Editing a nanobody against the glycosyltransferase SunS

Target, the SPBc2 prophage-derived glycosyltransferase SunS (possibly a single domain): MSQAQRATISAIIITKNEEQILPECLASLDWVDEIIVVDSGSTDNTIAIAEAAGAKVHVNAEWPGFGKQKQLAQSYATKDWVLAIDADEVITEELKNSILGVLADPPQNTLFILRRTTWVFGRFLKHSGWYDKIVRLYPRKLTGYNDALVHEKIIEPEGSTKQTLNGDMLHYSYRDLHQYLVKSAFYAKSWADGRQARGKKSSISQGILHALGCFLKMYVLKRGFLDGKQGFLIAVLSAHSTFVKYADLWIRANDSRAAK

Starting nanobody: QVQLVESGGGLVQAGGSLRLSCTASGYFDSLLIMAWYRQAPGKERELVAAIGKLGRTNYADSVKGRFTISRDNTKNTVSLQMDSLKPEDTAVYYCNAITFSLRTGLSSSFWGQGTQVTVSS

Structure prediction before any mutation:
């Protein structure tokens, strides 16, 4: 009795300076038929790591935005299905088995949603608004990413259906508190820049109220209390970031040196 | 905190065979990729072969069909069987291991001290 062949799968990854986290991502993909890496001009060991893992590596240093870079990565893929994965994401054993299960007899016109949980200070969060559902597995010839510069998404063709797979995709977003605070500060500044450009103003009281609202939403409404001490920490740190962006905007309006 | 111990180098005549071995020890949660690199005098270090946690292999074009990489996960050992050796294979061979730590969520790369392989004509 012959064994049925499963549908084939290409993993596509875009990279830039990911030497510390890409190896775990690649190791979780040892079971795929093809790995495509499109690198944006890394200066660390990222390219060498990808090559050692047997990936087909292409360099495109002229950054076209996230959507188009992922479209480019898919253009090099040759297998039946595409698994789109970020360099800081890892496929768990349960998720691998779920993917292989559906590829043994794939449904028609179906896109697959993966659940993503993020590592935060020693714990993967499943609440707090940090447990995402994202389309990441799809037929190569059916669809691909939109043109978005950021917040890119898979185009959902008319008549297609979506199914959520069991098992988690792990996301290693932050190495430590310092990195979190640095990123948080950049986001807060960017937010204030945009508001200032549109002539918006804020108050310190507004910052306090939004920070309290952010904490209550994350910790209570999004059930962050079920994420242990890390759920509390991320709710406090997010509230802090929220306060900071409103405070920054207020400071810009009330310090003639900062108003320029 | 991760040590790589290489063995199996030496002098061999062209057409002969050698088997390199490398064992990883120390603290790590996962051993992701093990590889052999080589560096001949006056040349840059180049990948020879690599093997992933689940057995995915990759070989340099210059060694395909002659070299075979294998891995024993119970002993954390990688081996490189080198057959049909040529004088051009003369180099210092380095073991490389990439480990993962659950505590940090990060990967780290470690290198052996190198073992000389010399192929005489």
């Amino acid at each position: 009795m012959s064994q049925a062949q499963r549908a084939t799968i290409s993993a596509i990854i875009i990279t830039k300076n990911e030497e510390q986290i890409l190896p775990e991502c690649l190791a979780s993909l040892d079971w795929v038929d093809e790995i495509i890496v499109v690198d944006s001009g890394s200066t660390d060991n990222t390219i060498a790591i990808a090559e050692a893992a047997g990936a087909k590596v292409h360099v495109n240093a002229e950054w076209p935005g996230f959507g188009k870079q992922k479209q480019l990565a898919q253009s090099y893929a040759t297998k039946d299905w595409v698994l789109a994965i970020d360099a800081d994401e890892v496929i768990t054993e349960e998720l691998k088995n779920s993917i292989l299960g559906v590829l043994a007899d794939p449904p028609q016109n179906t896109l697959f949603i993966l659940r993503r949980t993020t590592w935060v200070f020693g714990r993967f969060l499943k609440h707090s608004g940090w447990y995402d559902k994202i389309v990441r597995l799809y037929p190569r010839k059916l669809t691909g990413y939109n043109d978005a510069l950021v917040h890119e998404k898979i185009i959902e063709p008319e008549g297609s259906t979506k199914q959520t797979l069991n098992g988690d995709m792990l996301h290693y977003s932050y190495r430590d508190l310092h990195q979190y605070l640095v990123k948080s500060a950049f986001y807060a500044k960017s937010w204030a820049d945009g508001r200032q450009a549109r002539g918006k103003k804020s108050s310190i009281s507004q910052g306090i109220l939004h920070a309290l609202g952010c904490f209550l939403k994350m910790y209570v409404l999004k059930r962050g209390f079920l994420d242990g001490k890390q759920g509390f920490l991320i709710a406090v740190l997010s509230a802090h970031s929220t306060f900071v962006k409103y405070a920054d905007l207020w400071i810009r309006a009330n310090d003639s040196r900062a108003a320029k | 905190q991760v040590q790589l111990v290489e063995s199996g180098g030496g002098l061999v005549q062209a057409g002969g065979s050698l088997r390199l071995s490398c064992t990883a020890s120390g603290y790590f949660d996962s051993l992701l990729i093990m590889a052999w690199y080589r560096q001949a005098p006056g040349k840059e270090r180049e990948l020879v072969a690599a093997i992933g946690k689940l057995g995915r292999t990759n070989y340099a074009d210059s060694v395909k069909g002659r070299f075979t990489i294998s891995r024993d996960n119970t002993k954390n050992t990688v081996s490189l069987q080198m057959d049909s050796l040529k004088p051009e294979d003369t180099a210092v061979y380095y073991c490389n291991a990439i480990t993962f730590s659950l505590r940090t969520g990060l990967s780290s790369s470690f290198w052996g001290q190198g073992t000389q392989v010399t192929v005489s004509s």

Residues are numbered sequentially along each chain, not by an antibody scheme. The site spanned the target's helical residues P23, E24, A27, E51 and A52, along with neighboring loops and strands. The binder's CDR1 lay against the stretch from target P23 to A27, while CDR2 and framework residue L47 covered the region around target D30 and A52. CDR3 reached target Q20, P23, E24, Y172 and R175. All structures and binding outcomes here were predicted by a computational model, not measured.

Trial 1. The first edit to the starting sequence was R56K, in CDR2, where arginine rested against target D30 and I35 and hydrogen-bonded to the backbone of target V32. The calculation strongly disfavored it, and R56 stayed. The variant could not be placed reliably on the target. Lysine preserved the positive charge, so the reach and hydrogen-bonding geometry of arginine's flat guanidinium group probably mattered beyond charge alone.

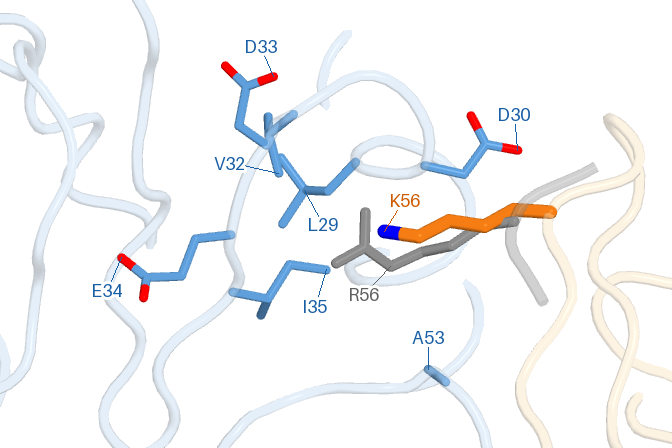
R56K near target D30, V32 and I35, with the old side chain in gray, the new one in orange and target residues in blue. Throughout, dashed lines are the polar contacts of just the one model drawn; some don't hold up in repeat predictions, and the text doesn't count them.

Trial 2. F100Y added a hydroxyl to a CDR3 ring that touched target E24 and Y172. This variant came out far behind the working design in the prediction and was dropped. No dependable binding geometry emerged. The hydroxyl may have crowded the tip of the ring or been buried without a hydrogen-bond partner.

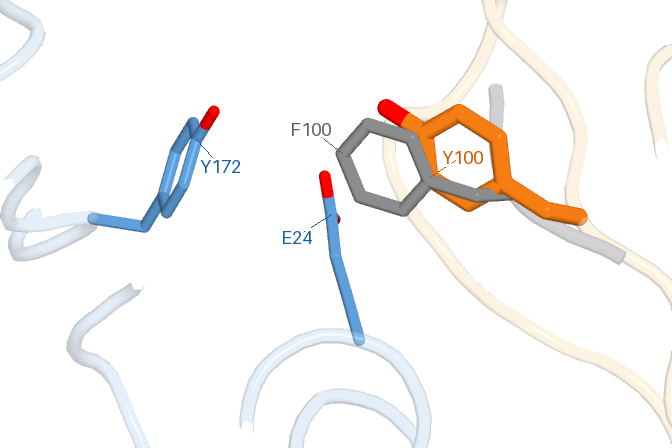
F100Y beside target E24 and Y172.

Trial 3. S107H changed a CDR3 serine that lay against target P23 and hydrogen-bonded to the backbone of target Q20 through both its side chain and its own backbone. The modelled interface deteriorated sharply, so serine was kept. The binder's position became uncertain, plausibly because an imidazole ring could not reproduce the small hydroxyl's hydrogen bond at a spot where the two backbones met.

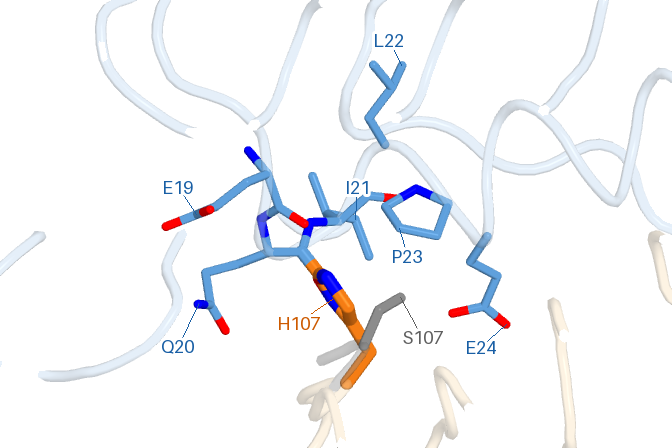
S107H with target E19 through E24.

Trial 4. In CDR2, G52Y put tyrosine in place of a glycine that only grazed target D30. The edit was expected to reduce affinity greatly and was not retained. The model found no convincing arrangement for the complex. Glycine's sparse contact need not have meant free space, and a large ring may have collided with the target or distorted the loop.

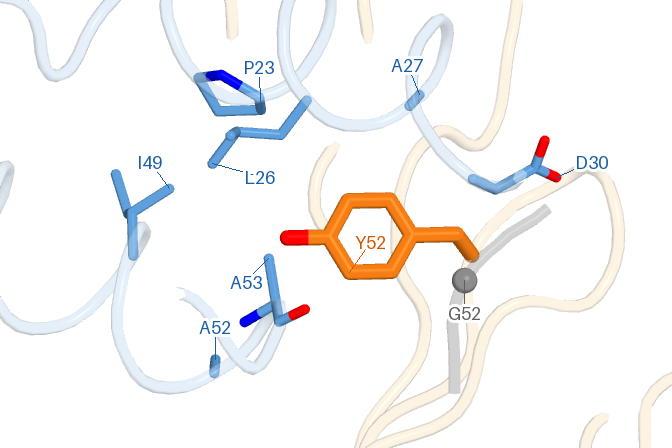
G52Y among target L26, A27, D30, I49 and A53.

Trial 5. F100W replaced the phenylalanine lying against target E24 and Y172 with tryptophan. It was favored by the calculation, and the variant became the working design. W100 kept those contacts and also reached target I21, while binder S107 gained a hydrogen bond to the backbone of target E19. The broader indole probably covered more nonpolar surface without the projecting hydroxyl that tyrosine had brought.

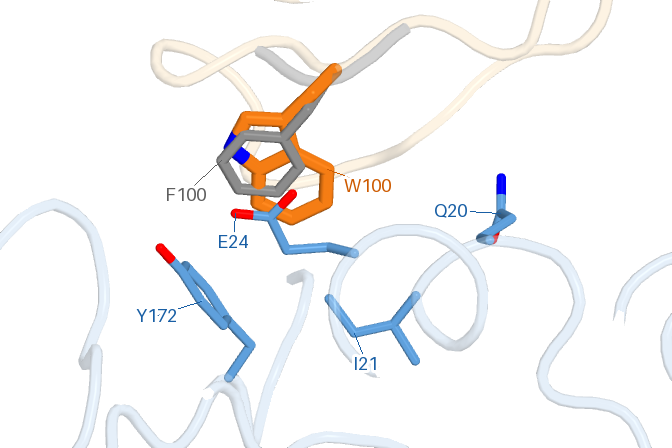
F100W with target I21, E24 and Y172.

Trial 6. L32R introduced a positive charge in CDR1, where leucine sat on target P23, E24 and A27. The prediction put it far behind the working design, and L32 remained. There was no trustworthy placement from which to read new contacts. Although target E24 offered an opposite charge, compact nonpolar packing on this helix was apparently worth more than a possible salt bridge.

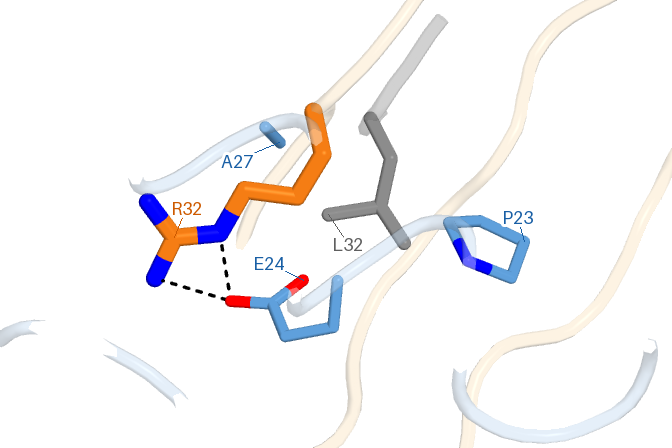
L32R beside target P23, E24 and A27.

Trial 7. I98L moved the branch point of a CDR3 side chain that touched target P23 and I49 in the working design. Predicted affinity was essentially unchanged, and I98 was kept. Leucine touched the same residues, suggesting that either aliphatic shape suited this nonpolar patch. Binder I33 also gained contact with target A53, and the backbone of binder G55 formed a hydrogen bond to target D30, but these additions brought no evident advantage.

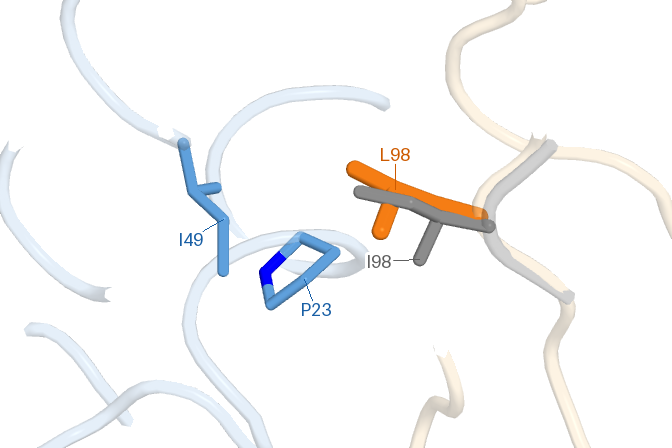
I98L with target P23 and I49.

Trial 8. S107D placed aspartate where serine contacted target P23 and hydrogen-bonded to the backbone of target E19 and Q20. It was heavily disfavored by the calculation and set aside. The complex had no well-defined predicted geometry. A carboxylate cannot donate hydrogen bonds as a hydroxyl does, and its charge may have been repelled by the target's backbone carbonyls.

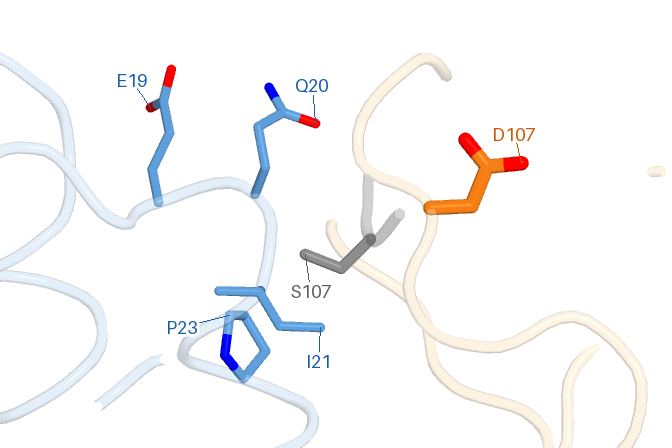
S107D near target E19, Q20 and P23.

Trial 9. R56Y exchanged the arginine touching target D30 and bonded to the backbone of target V32 for an aromatic residue. A large loss of affinity was predicted, leaving the working design as it was. The variant's own contacts could not be assigned with confidence. Tyrosine offered a flat group and lysine had offered a charge, but the position seemed to need arginine's combination of charge, shape and hydrogen-bond donors.

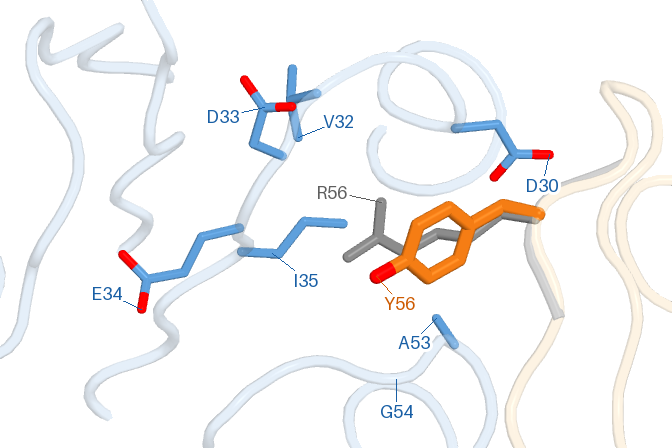
R56Y laid onto the earlier design's pose, with target D30, V32 and I35.

Trial 10. L32Y put a phenol ring in place of the leucine resting on target P23, E24 and A27. The modelled interface deteriorated severely, and the edit was discarded. The binder lacked a reliable position on the target. Taken with L32R, this suggested little tolerance for a larger, more polar side chain against the helix.

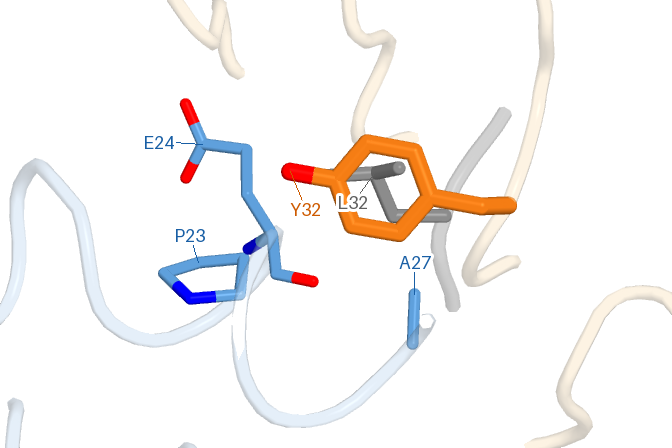
L32Y beside target P23, E24 and A27.

Trial 11. L102R changed a CDR3 leucine that only brushed target W119. The variant came out about level with the working design in the prediction, so L102 stayed. R102 made no consistent contact with the target. The position probably faced mostly solvent, where a charge could be accommodated without contributing to the interface.

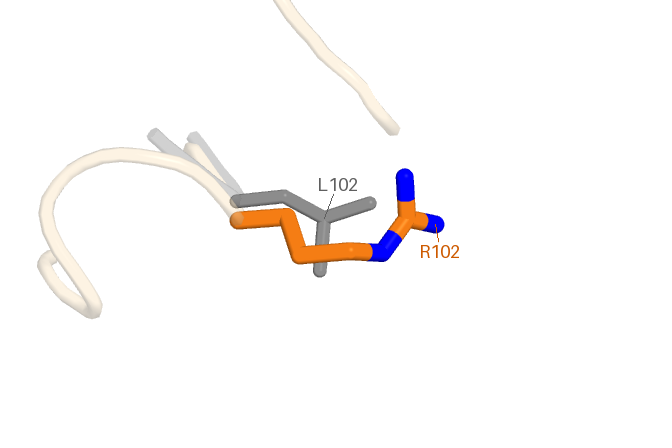
L102R, with no target residue close enough to be drawn.

Trial 12. S107G removed the serine side chain that lay by target P23 and hydrogen-bonded to the backbone of target E19 and Q20. The calculation disfavored this by a wide margin, and serine was again retained. No credible bound arrangement was found. Since glycine added neither bulk nor charge, loss of the hydroxyl was the simplest explanation shared with S107H and S107D, though extra loop flexibility may also have contributed.

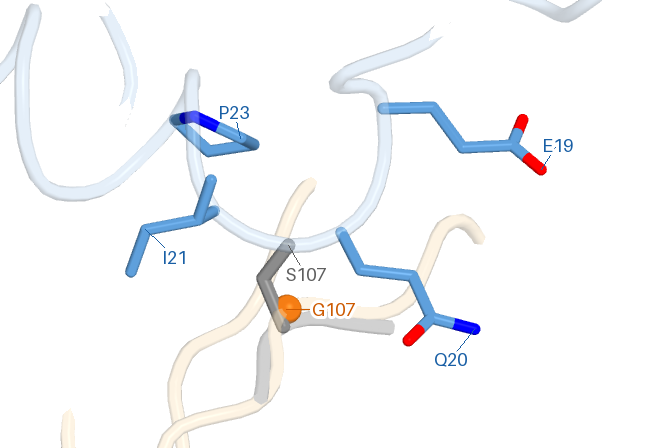
S107G near target E19, Q20 and P23.

Trial 13. L106M substituted methionine for a CDR3 leucine in contact with target Q20 and R175. The edit was expected to enhance affinity and joined F100W in the working design. M106 touched the same residues, so the contacts alone did not explain the gain. Its flexible, unbranched chain may have fitted more easily against those long polar side chains.

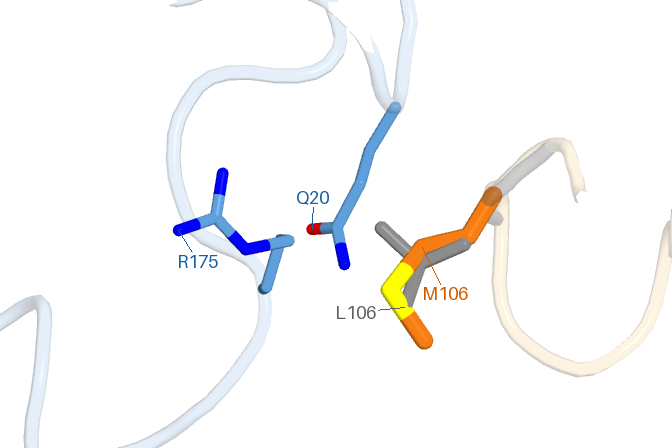
L106M with target Q20 and R175.

Trial 14. G105A added a methyl group to a CDR3 glycine that had only glancing contact with target I21 and Y172. The modelled interface improved, and the edit was carried forward. A105 nestled against target W119, Y172 and R175, while binder M106 lost its contact with target R175. The methyl probably filled a small hollow beside the aromatic rings, and alanine may also have stiffened the loop.

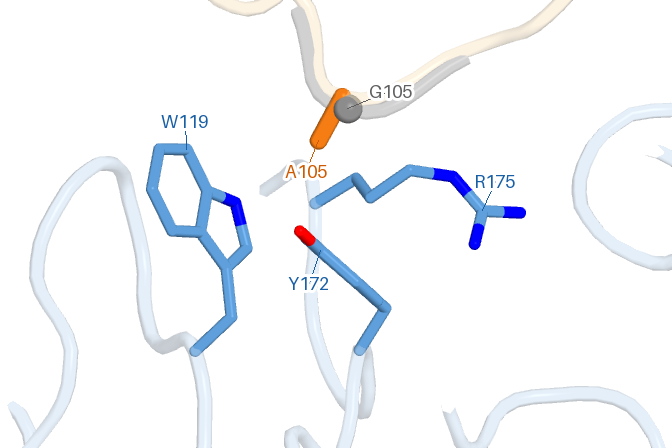
G105A among target W119, Y172 and R175.

The best design combined F100W, L106M and G105A, all in CDR3. It came out far ahead of the starting nanobody in the prediction, with a confidently modelled interface.

Final sequence: QVQLVESGGGLVQAGGSLRLSCTASGYFDSLLIMAWYRQAPGKERELVAAIGKLGRTNYADSVKGRFTISRDNTKNTVSLQMDSLKPEDTAVYYCNAITWSLRTAMSSSFWGQGTQVTVSS

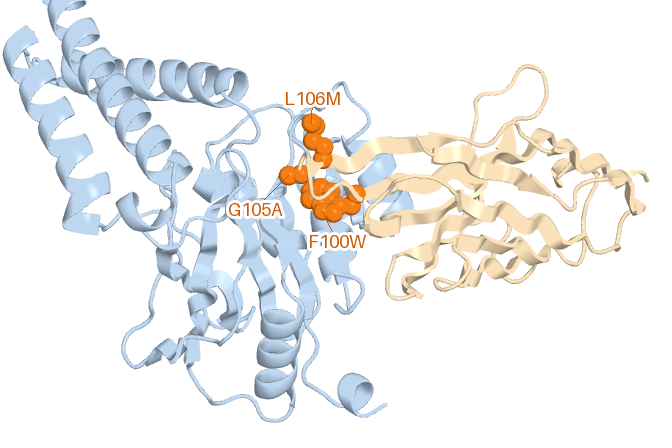
The whole final complex, with the target in pale blue, the binder in pale orange and the side chains from F100W, G105A and L106M as orange spheres.

Against this target, the predictions favored preserving hydrogen bonds to the target's backbone while refining nonpolar packing in CDR3. They preferred arginine at binder position 56, beside target D30 and V32, serine at 107, against target E19 and Q20, and a compact leucine at 32, on the helix bearing target P23, E24 and A27. Binder L47, A50, K53, L54 and N58 also supported the modelled interface but were never varied.

Elsewhere in CDR3, the calculation favored a broad tryptophan at 100 against target I21, E24 and Y172, a small alanine at 105 beside target W119, Y172 and R175, and a flexible methionine at 106 along target Q20. It accepted isoleucine or leucine at binder position 98, and leucine or arginine at the peripheral position 102. The binder changes to avoid, by these predictions, were lysine or tyrosine at 56, loss of the hydroxyl at 107, larger polar residues at 32, tyrosine at 100, and a bulky ring in place of G52.